# Reading an antibody interface with a DUF2470 protein

The target is a DUF2470 domain-containing protein from Actinomycetota.

Target sequence: MSTPFTPEVVNAIKRHMNDDHSDDALLICKGLGGQPEATGATTTGVDAEAIEFAAVVGGRDVAVRVPWSTTLTERAQVRREVVRLYQEACAALGVPARGEH

Starting antibody Fv, numbered sequentially along each chain: VH: EVQLVQSGAEVKKPGESLKISCKGSGYTFTYHKIGWVRQMPGKGLEWMGDIRLSDSGTTYSEKFKVQVTISADKSISTAYLQWSSLKASDTAMYYCARRNYSLKSELYYALDYWGQGTLVTVSS VL: DIVMTQTPLSLSVTPGQPASISCRSSQSLVADFYGIALHWYLQKPGQSPQLLIYKVSNRFSGVPDRFSGSGSGTDFTLKISRVEAEDVGVYYCSQASDPPYTFGQGTKVEIK

Computed backbone of the complex, before any changes:
Amino acid sequence: MSTPFTPEVVNAIKRHMNDDHSDDALLICKGLGGQPEATGATTTGVDAEAIEFAAVVGGRDVAVRVPWSTTLTERAQVRREVVRLYQEACAALGVPARGEH
Amino acid sequence: EVQLVQSGAEVKKPGESLKISCKGSGYTFTYHKIGWVRQMPGKGLEWMGDIRLSDSGTTYSEKFKVQVTISADKSISTAYLQWSSLKASDTAMYYCARRNYSLKSELYYALDYWGQGTLVTVSS
Amino acid sequence: DIVMTQTPLSLSVTPGQPASISCRSSQSLVADFYGIALHWYLQKPGQSPQLLIYKVSNRFSGVPDRFSGSGSGTDFTLKISRVEAEDVGVYYCSQASDPPYTFGQGTKVEIK
């Protein structure tokens, strides 16, 4: 049984998301995670099946788990799937996705 | 075309204050960070700190945390590096550079575009 | 703090010959979903630094294919397959994995 998601890799992904992308995580929780009233989000976990968040709803944390489109075997797939979730969430909410330009 | 244009060279005396600037153009300023890098005469590069322009959040190297202030004016796409009291040891070239942190970007915190540098000379 | 150590600090190369620069980090650079935040910059004489290689091995836009990067963990290498006159300057490795972000000391490349 092998996993590309060692604790070190998972913690690095969580830090990256929480340091600079909590607003992007919030959009995912609102658009795909069933929490349209959320006001904040923290990435709490990553595994081969899903990404997990704590969404702030009404001043309390609500657990949100958003599945990947497939079971992931490589960490590069995590990046592509996070980007996909973000873009889909923006589309669902009718907001423009933040670009590179 | 992405450009970072810095304010001109400065000649100052110890104890004086200084604020130097870095103006970004050719991109959406609030999508990126601006990092400041010091190069002392004849020496290598030292990261001083970053500002995330979306919310003005700053991250400092501990070495520089109490010596300088990093700020921005988003309305004019400009970042600043500021000293309240210069020392002779602050004599250096100071660069600003754009740091990528977008989810989609492959650049992964690389400093992809650099300003031309601001030479600061502090002498009595 | 992650210390980045470059060797050699100075390199004199006959035009057309290869060059190799080593960069070692004091701790393993852990990959996240973007890869490893290990980048190489070139500062040509009298110029600002410029991005050369990002994420260990990826050439930035406009960088000739004679430049290549490799490595993992604590050991990273920049290679120039055939050094040209325009390649002179100081090469820096940098980690942007953990703040404070750090640079190597620089490797000065000169033409012999």
């Amino acid at each position: 049984m092998s996993t590309p998601f060692t604790p070190e890799v998972v913690n690095a992904i969580k830090r990256h998301m929480n340091d600079d992308h909590s607003d992007d995580a919030l959009l995912i929780c609102k658009g795909l995670g069933g929490q349209p009233e959320a006001t904040g989000a923290t990435t709490t976990g990553v595994d081969a099946e899903a990404i997990e968040f704590a969404a702030v709803v009404g001043g309390r944390d609500v657990a949100v788990r958003v599945p990947w489109s497939t079971t992931l075997t490589e960490r590069a797939q995590v990046r592509r799937e996070v980007v996909r979730l973000y873009q889909e969430a923006c589309a669902a909410l009718g907001v423009p996705a933040r670009g590179e330009h | 075309e992405v450009q970072l244009v810095q304010s001109g060279a400065e000649v100052k005396k110890p104890g004086e204050s200084l604020k130097i600037s870095c103006k970004g153009s050719g991109y959406t300023f609030t999508y990126h960070k601006i990092g400041w890098v010091r190069q002392m005469p004849g020496k290598g590069l030292e990261w001083m700190g970053d500002i995330r322009l979306s919310d003005s959040g700053t991250t400092y190297s501990e070495k520089f945390k109490v010596q300088v202030t990093i700020s921005a004016d988003k309305s004019i796409s400009t970042a600043y590096l500021q000293w309240s009291s210069l020392k002779a040891s602050d004599t250096a070239m100071y660069y600003c550079a754009r740091r990528n942190y977008s989810l989609k970007s492959e650049l992964y915190y690389a400093l992809d575009y650099w300003g031309q540098g601001t030479l600061v000379t502090v002498s009595s | 703090d992650i210390v980045m150590t470059q060797t050699p600090l100075s390199l004199s190369v006959t035009p057309g010959q290869p060059a190799s620069i080593s960069c070692r980090s004091s701790q393993s650079l852990v990959a996240d979903f973007y890869g490893i935040a290990l980048h190489w910059y070139l500062q040509k004489p009298g110029q600002s630094p410029q991005l050369l290689i990002y994420k260990v091995s990826n050439r930035f836009s406009g960088v000739p294919d004679r430049f290549s990067g490799s490595g993992s963990g604590t050991d990273f290498t920049l290679k120039i397959s055939r050094v040209e006159a325009e390649d002179v300057g100081v090469y820096y490795c940098s980690q942007a994995s953990d703040p404070p972000y750090t640079f190597g000391q620089g490797t000065k490349v000169e033409i012999k």

All structures and effects described here come from computation, and none has been measured in an experiment.

## The heavy CDR3 and light CDR1 loops

The first variant has lysine in place of heavy Tyr101, in CDR3, and ranks far worse than the starting design, which serves as the reference. The tyrosine lies against target Asp20 and makes a backbone hydrogen bond to target His21. Lysine still reaches Asp20 and bonds to its backbone, but the His21 bond disappears, as do several contacts with target Gly99 and Glu100. A positive charge near an aspartate is apparently no substitute for the ring.

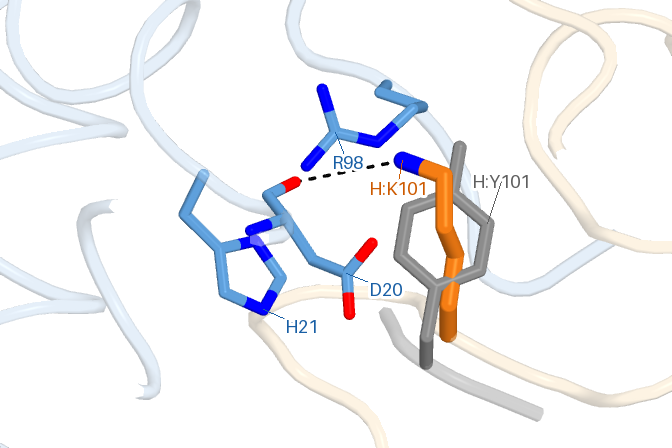
Lysine in place of heavy Tyr101, with the old side chain gray, the new one orange, and target Asp20, His21 and Arg98 blue. Only one of the repeated predictions is pictured each time, with dashes for its possible hydrogen bonds; the description keeps to bonds found in a majority of the models.

Glutamate in place of light Phe33, in CDR1, is predicted to diminish binding greatly. The phenylalanine sits among target Ile13, His16, Met17, Val78, Arg79 and Val82, a largely nonpolar helical patch. Of these, glutamate touches only Arg79, while forming a salt bridge with target Arg80. In this setting the new charge pair seems not to repay the lost packing.

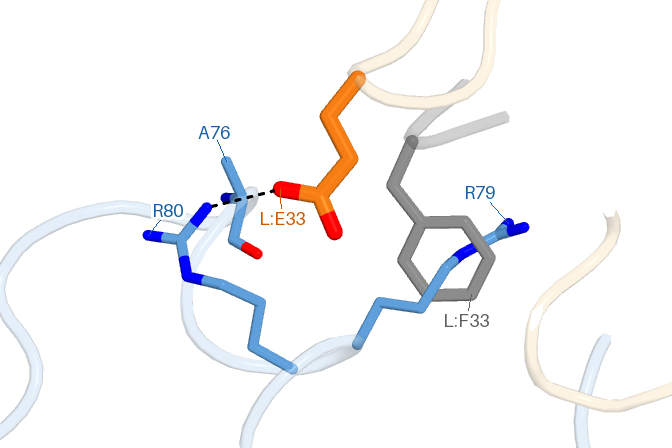
Glutamate in place of light Phe33 near target Ala76, Arg79 and Arg80, with the old binder laid onto the new pose.

The next variant combines tyrosine in place of heavy Ser105, isoleucine in place of heavy Glu106 and phenylalanine in place of light Asp32. The predicted effect is strongly negative. In the reference, the serine contacts target Glu100, the glutamate pairs with target Arg79, and the aspartate rests on target Ala12 and Ile13 while hydrogen-bonding to His16. The variant cannot be placed reliably on the target, so contacts cannot explain the result.

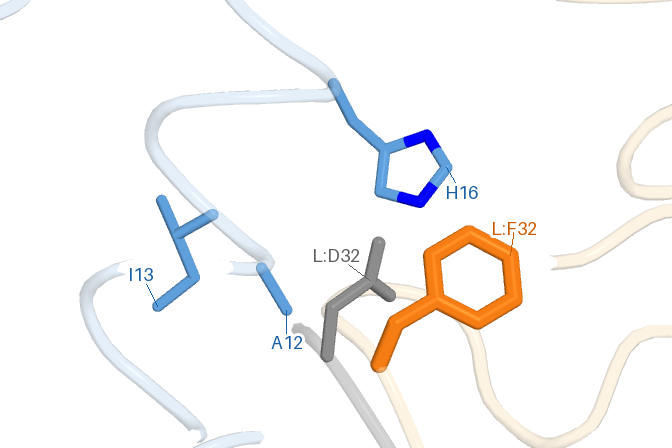
Phenylalanine in place of light Asp32, with target Ala12, Ile13 and His16.

## Around target Asp20 and Arg79

With histidine in place of heavy Arg52, in CDR2, and glutamate in place of light Tyr34, in CDR1, the design ranks worse. The arginine forms a salt bridge with target Asp20 and bonds to the backbone of target Asp19. Histidine stays in touch with Asp20 but loses the charge pair. The glutamate keeps the tyrosine's contacts with target His16 and Arg79 and adds a salt bridge to the latter. The contributions of the two mutations cannot be separated.

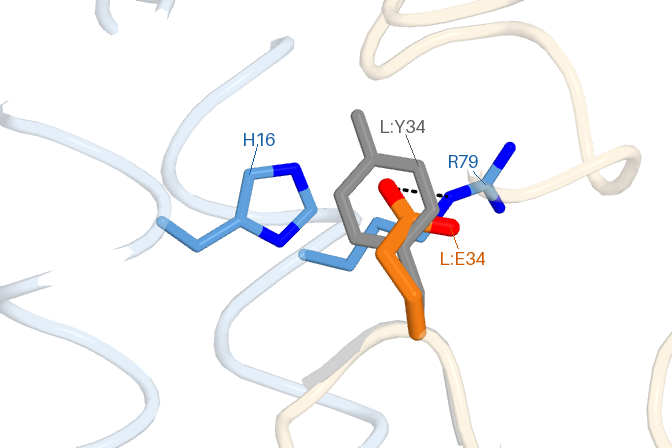
Glutamate in place of light Tyr34, with target His16 and Arg79.

Isoleucine in place of heavy Arg52, on its own, ranks far worse. The shorter, nonpolar side chain only grazes target Asp19 and Asp20, and offers neither a hydrogen bond nor a salt bridge. This suggests that the acidic patch needs a polar, preferably positive, partner at this position.

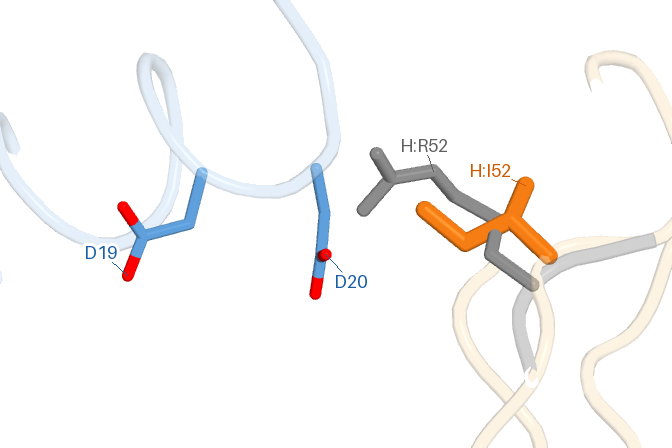
Isoleucine in place of heavy Arg52, with target Asp19 and Asp20.

Arginine in place of heavy Tyr101, together with isoleucine in place of heavy Leu103, is predicted to diminish binding sharply. Arginine gains salt bridges to target Asp20 and Asp23, but also comes close to the positive target Arg98. The leucine spans target His21, Asp24, Val82 and Tyr86, whereas isoleucine reaches only Val83 and Tyr86. Heavy Glu106 also loses its salt bridge to target Arg79. New charge pairs, it seems, can be outweighed by disruption around them.

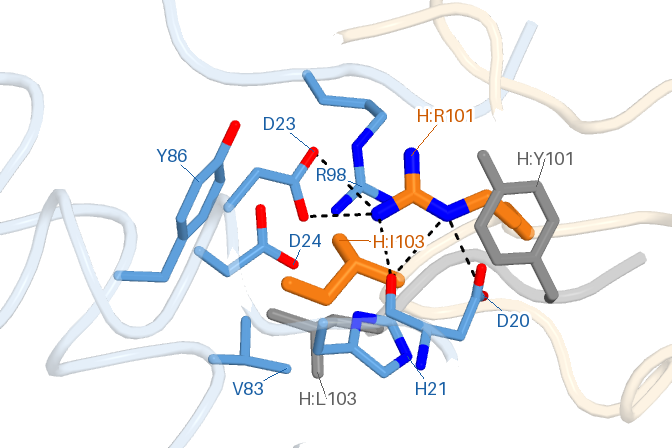
Isoleucine in place of heavy Leu103 and arginine in place of heavy Tyr101, with target Asp20, His21, Asp23, Asp24, Val83, Tyr86 and Arg98.

Leucine in place of heavy Lys104, in CDR3, is predicted to boost binding. Both residues make a backbone hydrogen bond to target Arg79. The lysine otherwise leans only on target Glu100, while leucine settles against target Val83, Tyr86, Gln87, Arg98 and Gly99. A nonpolar side chain probably fits better where this helix meets the target's terminal loop. This variant becomes the reference.

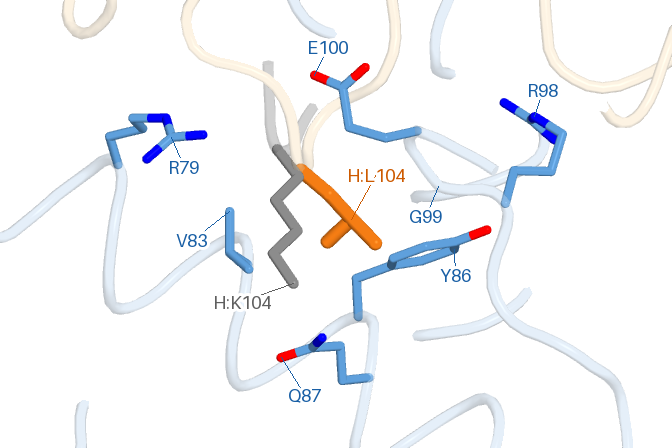
Leucine in place of heavy Lys104, with target Arg79, Val83, Tyr86, Gln87 and Arg98 to Glu100.

## The target's helices and terminal loop

The next variant carries phenylalanine in place of heavy His32, tyrosine in place of heavy Leu104 and leucine in place of light Phe33. It ranks worse than the new reference. In heavy CDR1, phenylalanine cannot make the histidine's hydrogen bonds to the backbone of target Gly99 and Glu100. On the light chain, the smaller leucine no longer reaches target Ile13, Met17 or Val82. The tyrosine preserves its predecessor's contacts and adds a bond to the backbone of target Arg98, so the cost may lie with the other mutations, although none is isolated.

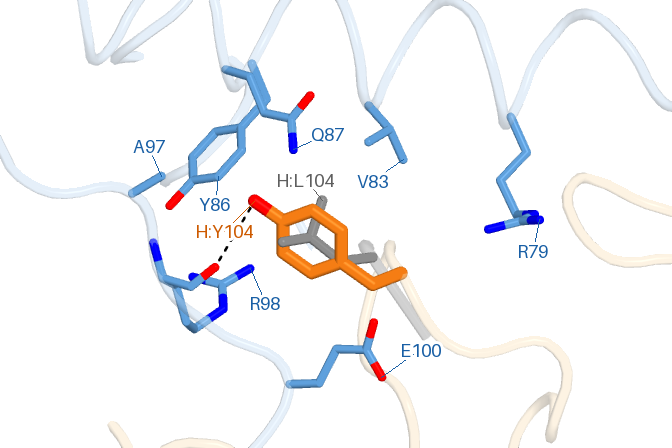
Tyrosine in place of heavy Leu104, with target Arg79, Val83, Tyr86, Gln87, Ala97, Arg98 and Glu100.

Now take lysine in place of heavy Arg52, arginine in place of heavy Tyr109 and glutamate in place of light Phe33. The predicted effect is positive. Lysine bonds to the backbone of target Asp20 and pairs with target Asp23, while the new CDR3 arginine replaces the tyrosine's hydrogen bond to Asp20 with a salt bridge. The glutamate lies against target Ile13, His16, Val78 and Arg79 and hydrogen-bonds to His16.

The same glutamate ranks far worse alone in the starting design, where it sits differently and lacks that bond. Its value therefore appears to depend on its surroundings. No single mutation can take the credit, and all three join heavy Leu104 in the reference.

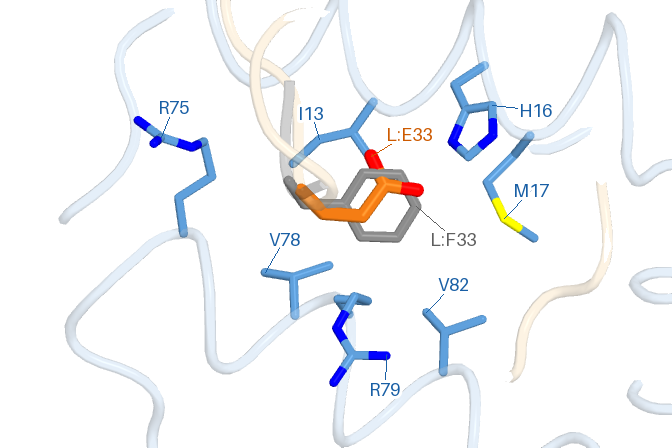
Glutamate in place of light Phe33, with target Ile13, His16, Met17, Arg75, Val78, Arg79 and Val82.

Aspartate in place of heavy Lys52 ranks far worse. The lysine's links to target Asp20 and Asp23 vanish, and aspartate finds no lasting partner. A short, negative side chain is probably repelled by this acidic stretch, which agrees with the histidine and isoleucine variants in pointing to a preference for positive charge.

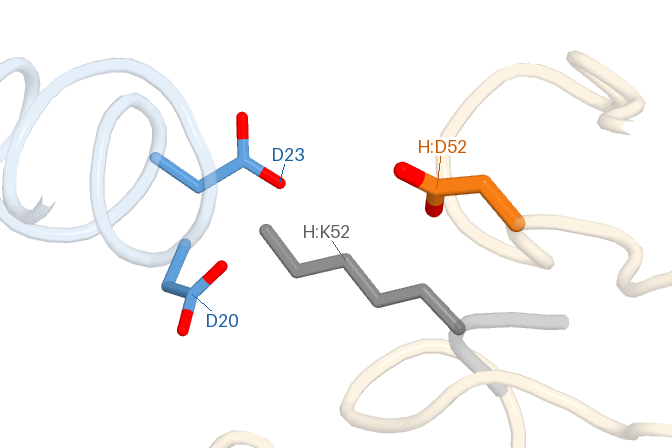
Aspartate in place of heavy Lys52, with target Asp20 and Asp23.

Proline in place of light Ala31 and phenylalanine in place of light Tyr34, both in CDR1, leave the ranking essentially unchanged. Proline touches target Arg75 as alanine does, and phenylalanine keeps a ring against target His16 and Arg79. The tyrosine hydroxyl thus seems to contribute little. Neither mutation is carried forward.

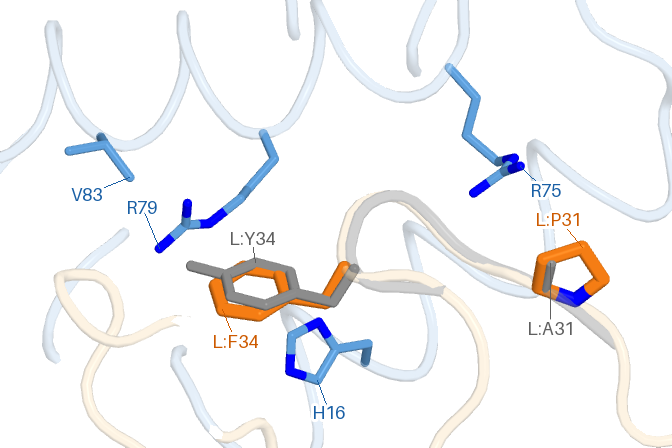
Phenylalanine in place of light Tyr34 and proline in place of light Ala31, with target His16, Arg75, Arg79 and Val83.

A variant with aspartate in place of heavy Tyr31, aspartate in place of heavy Asn100 and leucine in place of light Glu33 is predicted to diminish binding greatly. The CDR1 tyrosine covers target Arg98, Gly99 and His101, of which aspartate retains only Arg98. Heavy position 100, in CDR3, goes from brushing target Glu100 to having no stable contact. Leucine stays on the helical patch but cannot hydrogen-bond to target His16. The salt bridge from heavy Lys33 to target Asp20 also goes, so several losses could share the blame.

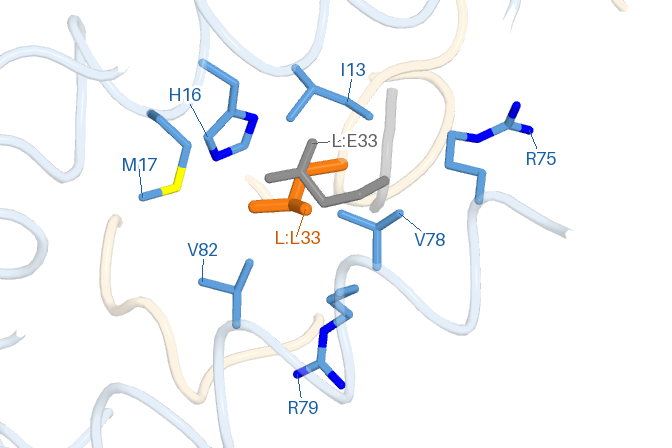
Leucine in place of light Glu33, with target Ile13, His16, Met17, Arg75, Val78, Arg79 and Val82.

## The CDR3 loops of both chains

For threonine in place of heavy Tyr101 with alanine in place of heavy Arg109, the predicted effect is strongly negative. In the reference the tyrosine contacts target Asp20, His21 and Arg98, but threonine reaches only Asp20. Alanine gives up the arginine's salt bridge to Asp20 and makes no consistent contact. Both side chains shrink, plausibly leaving this part of the target poorly covered.

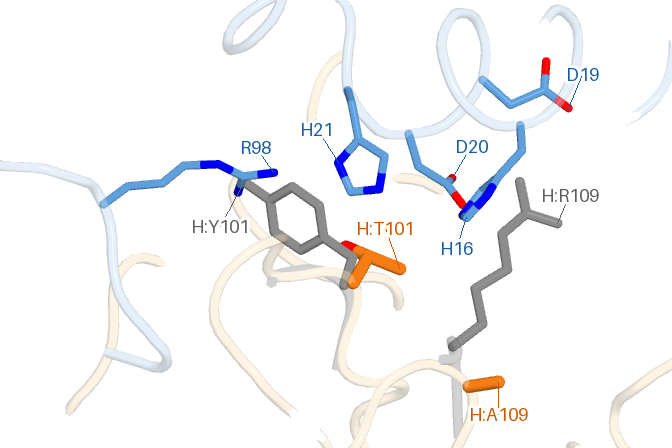
Threonine in place of heavy Tyr101 and alanine in place of heavy Arg109, with target His16, Asp19, Asp20, His21 and Arg98.

With aspartate in place of heavy Glu106 and glutamine in place of light Asp98, the design ranks better. The shorter acid keeps the salt bridge to target Arg79, whereas glutamine loses the one to target Arg15 and only skims that residue. Elsewhere, heavy Leu103 gains contact with target Val82 and light Ala31 makes a backbone hydrogen bond to target Arg75, but other packing is lost and light Lys55 approaches the like-charged Arg79. These mixed changes do not clearly explain the gain. Both mutations enter the reference.

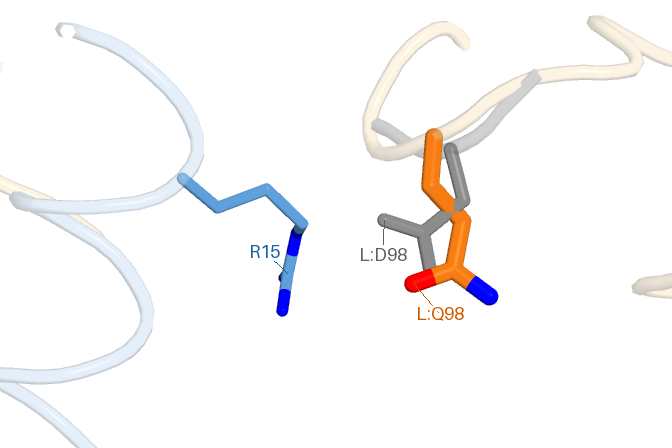
Glutamine in place of light Asp98, with target Arg15.

## The CDR1 loops of both chains

Isoleucine in place of light Glu33 is predicted to diminish binding sharply. It touches target Ile13, Val78 and Arg79 just as glutamate does, but lacks the hydrogen bond to target His16. That bond appears important in this background, even though neighboring light Asp32 picks up its own bond to His16.

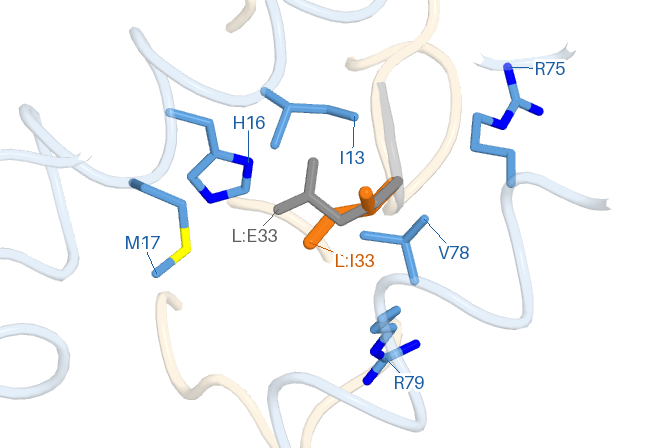
Isoleucine in place of light Glu33, with target Ile13, His16, Met17, Arg75, Val78 and Arg79.

Serine in place of heavy Thr30 has a roughly neutral predicted effect. Either residue makes only glancing contact with target Arg98, so removing a methyl group at this edge probably matters little. The reference stays as it is.

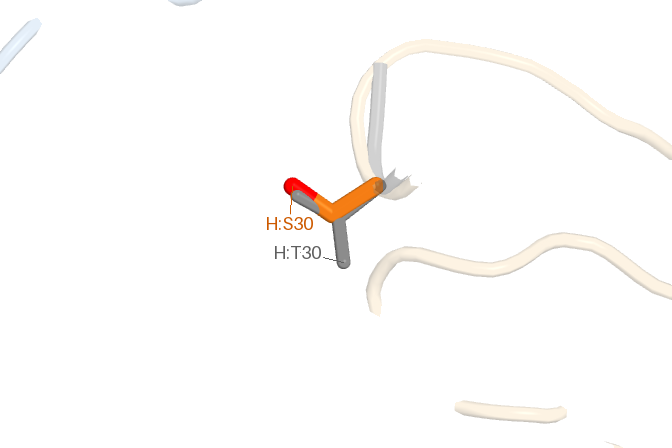
Serine in place of heavy Thr30, with no target residue close enough to be drawn.

## The interface as a whole

The best design ranks far better than the start, and its interface is predicted with confidence. It carries heavy Lys52, Leu104, Asp106 and Arg109, and light Glu33 and Gln98.

Its sequence: VH: EVQLVQSGAEVKKPGESLKISCKGSGYTFTYHKIGWVRQMPGKGLEWMGDIKLSDSGTTYSEKFKVQVTISADKSISTAYLQWSSLKASDTAMYYCARRNYSLLSDLYRALDYWGQGTLVTVSS VL: DIVMTQTPLSLSVTPGQPASISCRSSQSLVADEYGIALHWYLQKPGQSPQLLIYKVSNRFSGVPDRFSGSGSGTDFTLKISRVEAEDVGVYYCSQASQPPYTFGQGTKVEIK

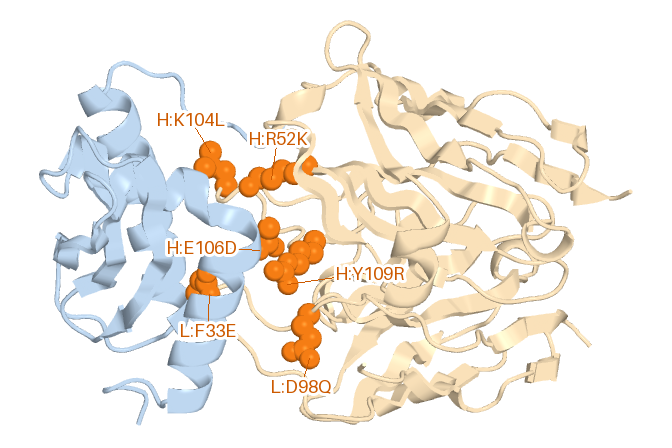
The whole final complex, with the target pale blue, the binder pale orange, and side chains that differ from the start as orange spheres.

The predictions favor long, positive side chains facing target Asp20 and Asp23, supplied here by heavy Lys33, Lys52 and Arg109. In heavy CDR3 they favor tyrosine at 101, leucines at 103 and 104 against the helical surface around target Val82, Val83 and Tyr86, and an acid at 106 to pair with target Arg79. Heavy Tyr31 and His32 hold the target's terminal loop through ring packing and a hydrogen bond. Light position 33 appears to need either the broad packing of phenylalanine or a glutamate placed to bond with target His16. Several of these preferences rest on combined mutations and are correspondingly less certain.

The predictions disfavor nonpolar or acidic residues at heavy 52, replacing the ring at heavy 101 even with a positive charge, and aliphatic residues at light 33. They also caution against pursuing a new salt bridge at the expense of existing packing and hydrogen bonds.